The target was an arsenical resistance operon repressor domain protein from Lactobacillaceae.

Target sequence: MEQDNDQIIKLAKILADPLRFQALNLIKLGRDETCETPVNPDHPTSLCPTDLSHKMGINKTKLDYHLKVMVDNQIIHKYVHGIHTYYAPNLEGLKPLETWILNYK

Starting nanobody binder, numbered sequentially along the chain: QVQLQESGGGLVQAGGSLRLSCKASGITSSILRTTWYRQAPGKERELVALIIGSSITITVDSVKGRFTISRDNVQNTVYLEMNNLKPEDTAVYYCNALDRSTGLDYWGQGTQVTVSS

Here is the predicted structure of the unmutated complex.
Amino acid sequence: MEQDNDQIIKLAKILADPLRFQALNLIKLGRDETCETPVNPDHPTSLCPTDLSHKMGINKTKLDYHLKVMVDNQIIHKYVHGIHTYYAPNLEGLKPLETWILNYK
Amino acid sequence: QVQLQESGGGLVQAGGSLRLSCKASGITSSILRTTWYRQAPGKERELVALIIGSSITITVDSVKGRFTISRDNVQNTVYLEMNNLKPEDTAVYYCNALDRSTGLDYWGQGTQVTVSS
């Protein structure tokens, strides 16, 4: 119970950042027709940060900081294919928050 | 709301062919992507092929050259043409549609494909 609360609070703090929230929603939608980077054949819906920064209209260095926070906290997956990095959702990482919400009602 | 109906599954001998259909109905104008997944007993669901919009197609390496995804815009139907079927292709096949406007996924009920040796 104590460790569950600390994890839930941490997840909520991470998701409360507007840029991380926007990035997570775009990563959930995944690859679309506007993406210009090569497809990662192992994870075809995953997004390269070059395409993601373009969609968000922000500096790639600023985006990379927020992506690292989310990778380090297991909210998203990072994949490397060739010279490119790709990000995809990790639904397991949000499970503590989902469980808390379902039990709250 | 989007409703998906799969069809075309069944029992086929190894080396045979099947064509799966995923017919979408309801409000379909904002569907970004349609994806075929499969799940064999005791295994994780895995992506097989996807189509973005009407023409950008991607298939995974394990079925590349054997499976082709396509879309009929008039009928709002996405097809998975499966050729040279192998016993390891045996699974329940699901279609998924991702709605760009809501960010929601919609799933069909699944269709069984069984490939006998």

All structures and binding outcomes described here were computed from models of the complex, not measured.

The first design carried p.Arg33Asp in the binder's CDR1, where the arginine had hydrogen-bonded to the backbone of target Leu29 and Arg31 and rested against Thr45. It was predicted to bind far more weakly than the starting nanobody, which remained the incumbent. No reliable binding arrangement emerged, probably because a short, acidic side chain cannot donate those hydrogen bonds.

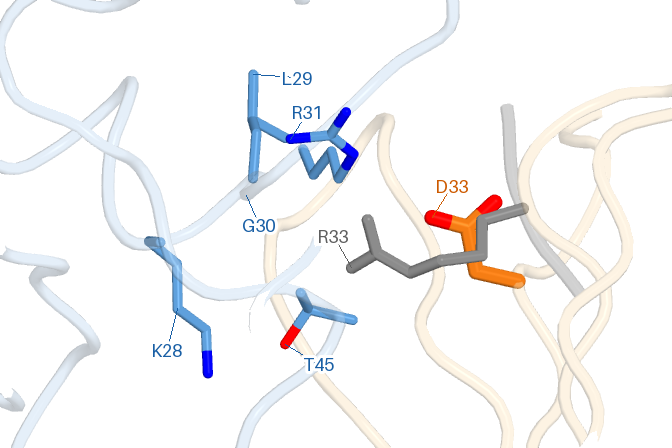
Close-up of p.Arg33Asp near target Leu29, Arg31 and Thr45, with the old side chain gray, the new one orange and target residues blue. The close-ups each come from a single predicted structure, whose polar contacts are dashed; the discussion ignores those that don't recur across predictions.

In p.Ile56Lys/p.Gly103Asp, the CDR2 isoleucine had lain against target Glu33, and the CDR3 glycine had made a backbone hydrogen bond to target Lys28. Much weaker binding was predicted. Although both new charges seemed complementary to their target neighbors, the complex could not be modeled confidently, and neither substitution could be singled out.

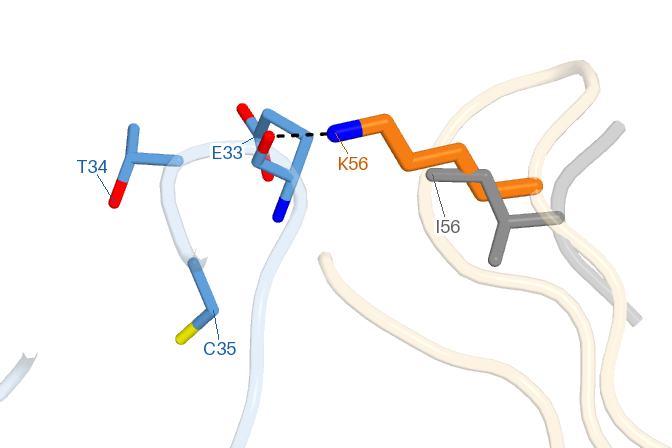
p.Ile56Lys beside target Glu33, Thr34 and Cys35.

With p.Arg33Gln, a neutral amide replaced the arginine that bonded to the target backbone at Leu29 and Arg31. This design was predicted to bind far more weakly and had no dependable placement on the target. Glutamine can donate hydrogen bonds, so arginine's reach or charge probably mattered too.

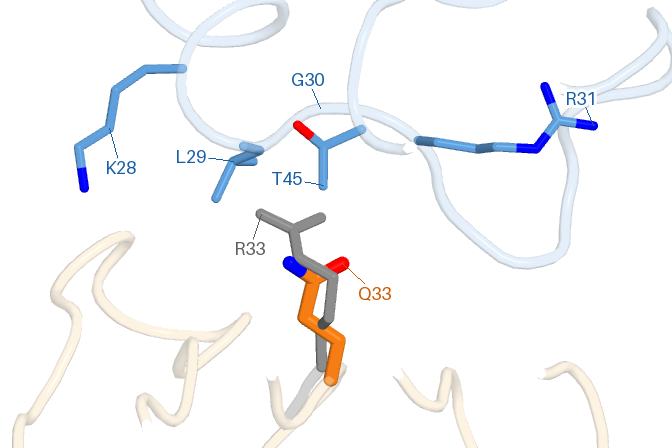
p.Arg33Gln, overlaid on the earlier design's pose, near target Leu29, Arg31 and Thr45.

Next, p.Ile52Pro altered a CDR2 residue that had packed against target Arg31 and Asp32. Predicted binding was weaker. The proline kept no consistent contact, and binder Ile56 lost touch with target Glu33, suggesting that the small, rigid ring both covered less surface and disturbed the loop.

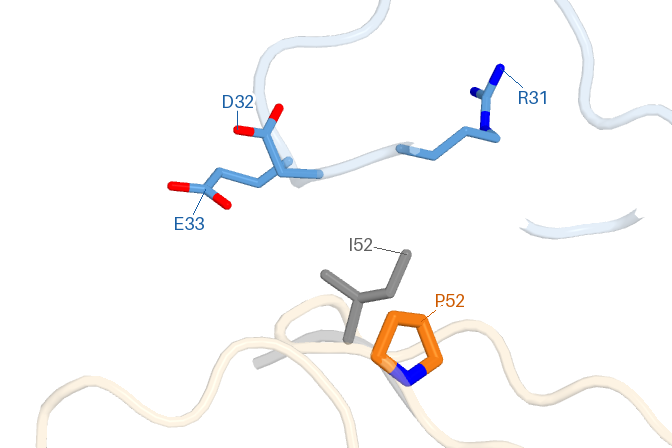
p.Ile52Pro with target Arg31, Asp32 and Glu33.

The substitution p.Arg33Tyr put an aromatic ring in place of the arginine that engaged target Leu29, Arg31 and Thr45. The design was predicted to bind much more weakly, with no trustworthy model of the complex. Like aspartate and glutamine, tyrosine presumably could not replace a long, positive hydrogen-bond donor.

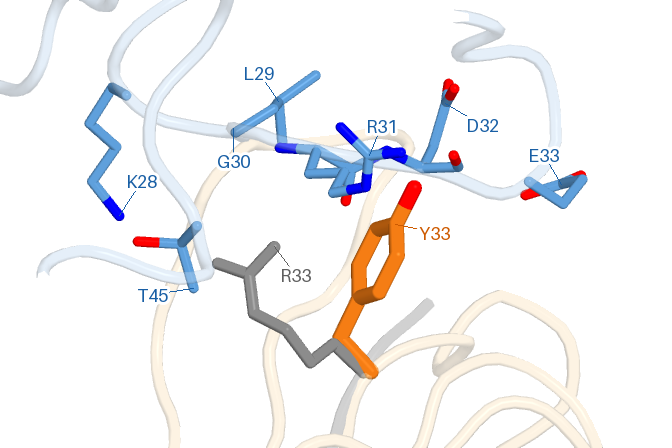
p.Arg33Tyr, superimposed on the earlier design's pose, near target Leu29, Arg31 and Thr45.

The pair p.Ile56Asn/p.Leu98Val changed the residues touching target Glu33 and, from CDR3, target Leu29. Predicted binding was essentially unchanged, and the incumbent stayed. Both new side chains only grazed their partners, but binder Ile52 now reached Glu33 and binder Leu32 reached Leu29, which may have compensated.

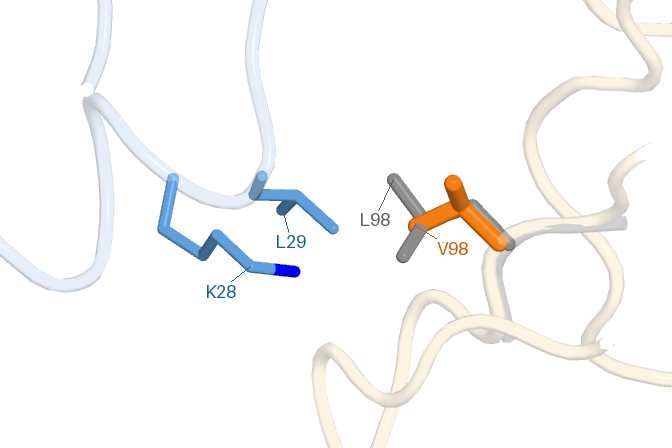
p.Leu98Val beside target Lys28 and Leu29.

In p.Ile56Val/p.Asp105Glu, the isoleucine had contacted target Glu33 and the CDR3 aspartate had formed a salt bridge with target Lys28. The design was predicted to bind about as tightly as the incumbent and was not kept. Glutamate preserved the bridge, while valine made no lasting contact, suggesting that packing at position 56 contributed little.

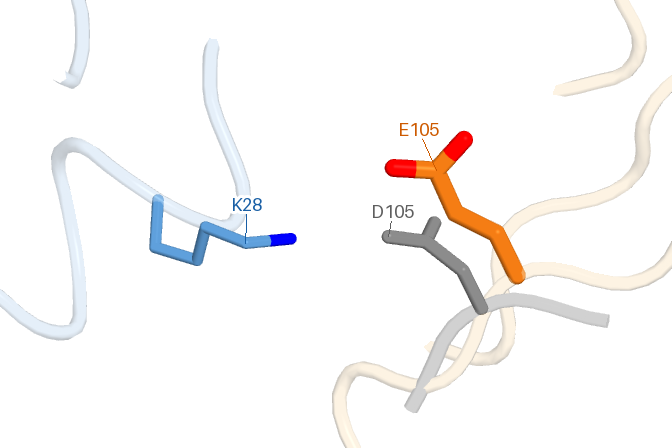
p.Asp105Glu with target Lys28.

The design p.Leu32Gln/p.Leu104Phe replaced a CDR1 leucine lying against target Asp32 and a CDR3 leucine with no persistent contact. It was predicted to bind more weakly. Glutamine merely brushed target Arg31, Asp32 and Glu33, phenylalanine found no steady partner, and binder Arg100 lost its salt bridge to Glu33. These losses could explain the decline, though the two substitutions were not separated.

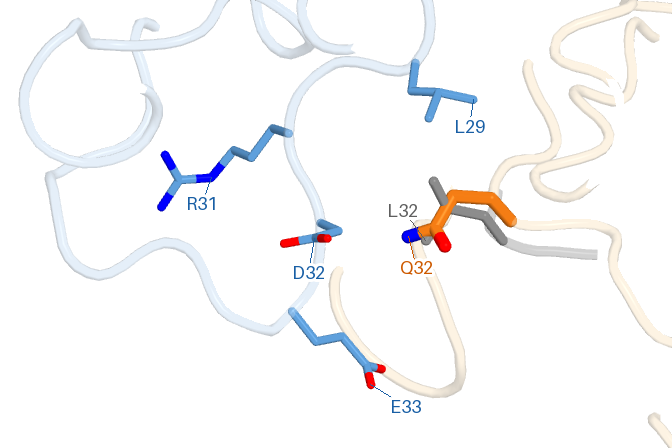
p.Leu32Gln near target Leu29, Arg31, Asp32 and Glu33.

With p.Ile52Tyr, an aromatic residue replaced the isoleucine against target Arg31 and Asp32. This design was predicted to bind more tightly and became the incumbent. Tyrosine packed along Arg31, Asp32 and Glu33 and hydrogen-bonded to Arg31; binder Leu32 also gained contact with target Leu29, and binder Arg100 a salt bridge to Asp32. A broad ring with a polar tip probably suited this charged loop.

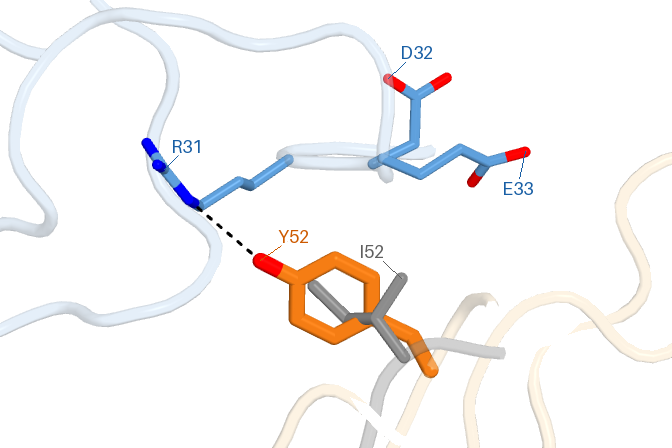
p.Ile52Tyr with target Arg31, Asp32 and Glu33.

On that background, p.Ile58Phe/p.Leu98Ile changed a CDR2 residue touching target Val39 and Pro44, and the leucine against target Leu29. Tighter binding was predicted, and both substitutions were carried forward. Ile98 maintained the Leu29 contact, while Phe58 extended its packing to target Pro41. Aromatic rings sit well against prolines, making this a plausible, though not isolated, source of the gain.

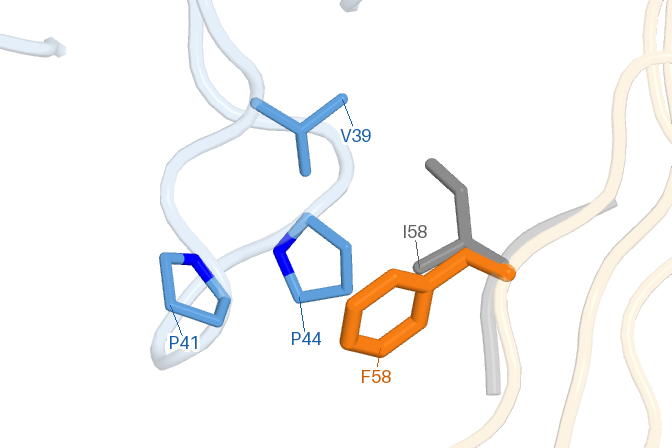
p.Ile58Phe with target Val39, Pro41 and Pro44.

In p.Leu50Gly/p.Arg100Tyr, the CDR2 leucine had rested on target Pro44 and the CDR3 arginine had formed salt bridges with target Asp32 and Glu33. The design was predicted to bind far more weakly. Glycine made no stable contact, while tyrosine packed against target Leu29 and Asp32 and hydrogen-bonded to the Arg31 backbone. Binder Phe58 exchanged Val39 and Pro41 for Thr45, binder Leu32 left Leu29, and the backbone of binder Ser54 bonded to Glu33. The new contacts apparently could not offset the lost charge pairing and nonpolar packing.

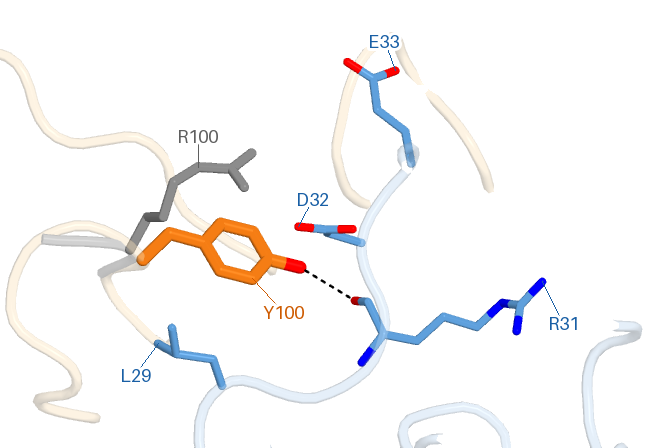
p.Arg100Tyr near target Leu29, Arg31, Asp32 and Glu33.

The pair p.Ile56Leu/p.Gly103Arg altered the isoleucine against target Glu33 and the glycine whose backbone bonded to target Lys28. Predicted binding weakened. Both contacts survived, and arginine added a hydrogen bond to target Asn25 and packing against Asn25 and Leu29. Binder Tyr52, however, traded its hydrogen bond to target Arg31 for one to the Pro44 backbone, possibly reflecting a less favorable fit.

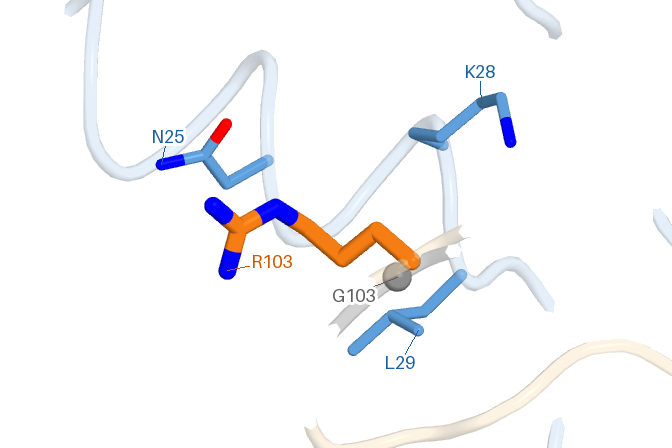
p.Gly103Arg with target Asn25, Lys28 and Leu29.

Then p.Leu50Met/p.Leu104Val replaced the leucine on target Pro44 and the leucine lacking a steady partner. The design was predicted to bind more tightly and took over as the incumbent. Methionine still packed against Pro44 and valine had no regular contact, so the contacts did not explain the improvement.

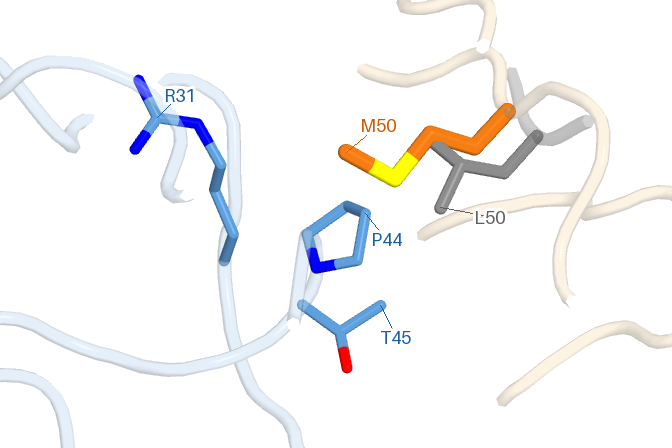
p.Leu50Met near target Arg31, Pro44 and Thr45.

In p.Ile56Leu/p.Phe58Trp, the original residues had touched target Glu33 and the Val39, Pro41 and Pro44 patch, respectively. Predicted binding hardly changed, and the incumbent was retained. Both replacements kept these partners, and binder Met50 additionally reached Val39. Phenylalanine may already have covered the patch adequately.

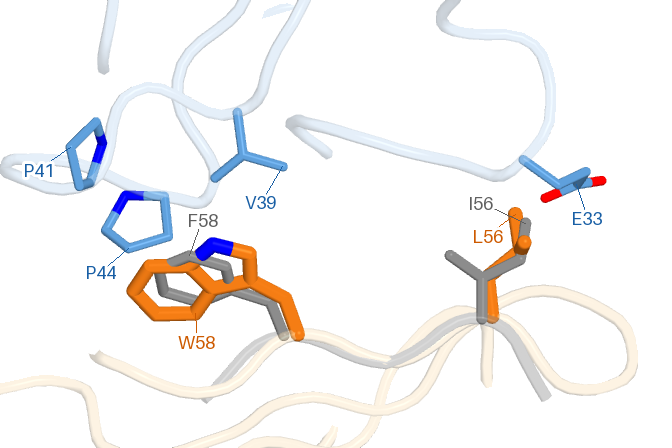
p.Ile56Leu/p.Phe58Trp with target Glu33, Val39, Pro41 and Pro44.

The design p.Tyr52Leu/p.Asp99Asn changed the tyrosine that hydrogen-bonded to target Arg31 and packed along its loop, plus a CDR3 aspartate that grazed target Leu29. It was predicted to bind more weakly. Leucine retained the packing, asparagine stayed peripheral, and binder Met50 gained contact with target Val39. The missing hydrogen bond was a likely cause, although an effect of Asn99 could not be excluded.

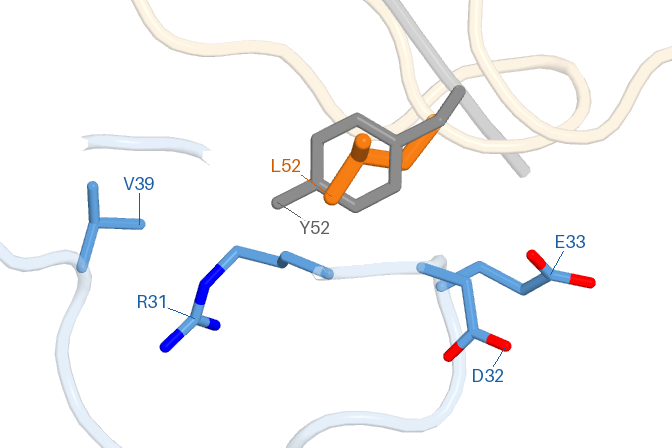
p.Tyr52Leu near target Arg31, Asp32, Glu33 and Val39.

With p.Tyr52Ile/p.Ile98Leu, the tyrosine bonded to target Arg31 and the isoleucine against target Leu29 reverted to their starting identities. Weaker binding was predicted. Both positions kept their packing, but the hydrogen bond disappeared and binder Leu32 lost contact with Leu29, consistent with the benefit seen when tyrosine was introduced alone.

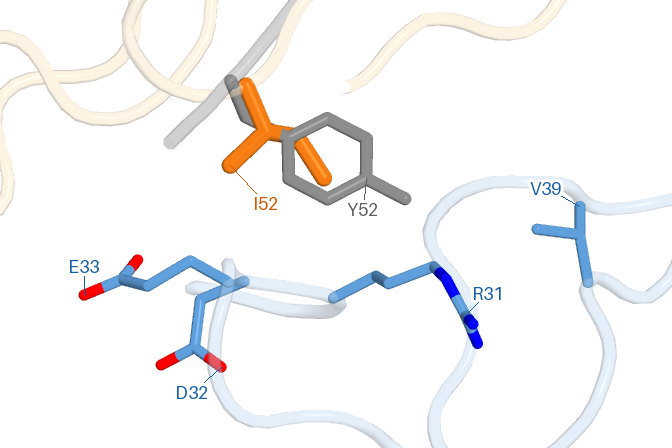
p.Tyr52Ile near target Arg31, Asp32, Glu33 and Val39.

The best design overall carried p.Leu50Met/p.Ile52Tyr/p.Ile58Phe/p.Leu98Ile/p.Leu104Val. It was predicted to bind far more tightly than the starting nanobody, with a confidently modeled interface.

Final sequence: QVQLQESGGGLVQAGGSLRLSCKASGITSSILRTTWYRQAPGKERELVAMIYGSSITFTVDSVKGRFTISRDNVQNTVYLEMNNLKPEDTAVYYCNAIDRSTGVDYWGQGTQVTVSS

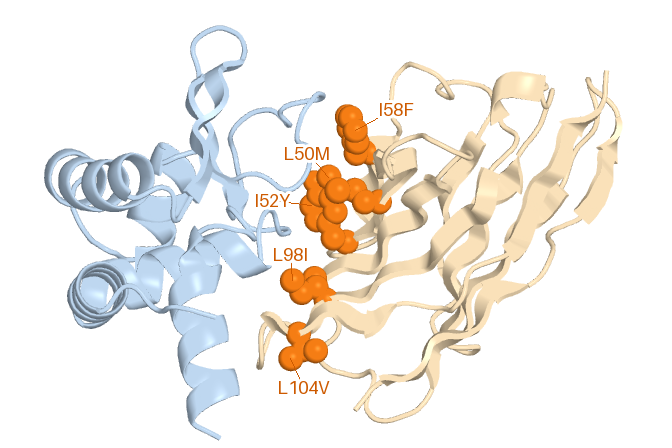
The final complex, with the target pale blue, the binder pale orange and side chains differing from the start as orange spheres.

The predictions favored a binder with Arg33 bonded to the backbone of target Leu29 and Arg31, and Tyr52 supplying both a ring and a hydrogen bond at Arg31. They also favored complementary charges: binder Arg100 opposite target Asp32 and Glu33, and an acid at binder position 105 opposite target Lys28. Nonpolar surfaces were best matched by an aromatic residue at binder position 58 over target Val39, Pro41 and Pro44, by binder Leu47 and Met50 on Pro44, and by binder Leu32 and Ile98 on Leu29. Binder position 56 tolerated several uncharged residues.

The clearest changes to avoid in the binder were replacing Arg33 and placing proline at position 52. On the evidence of paired substitutions only, the predictions also disfavored an aliphatic residue in place of Tyr52, glutamine at position 32, a charged residue in place of Gly103, and removing the position 50 side chain together with the charge of Arg100.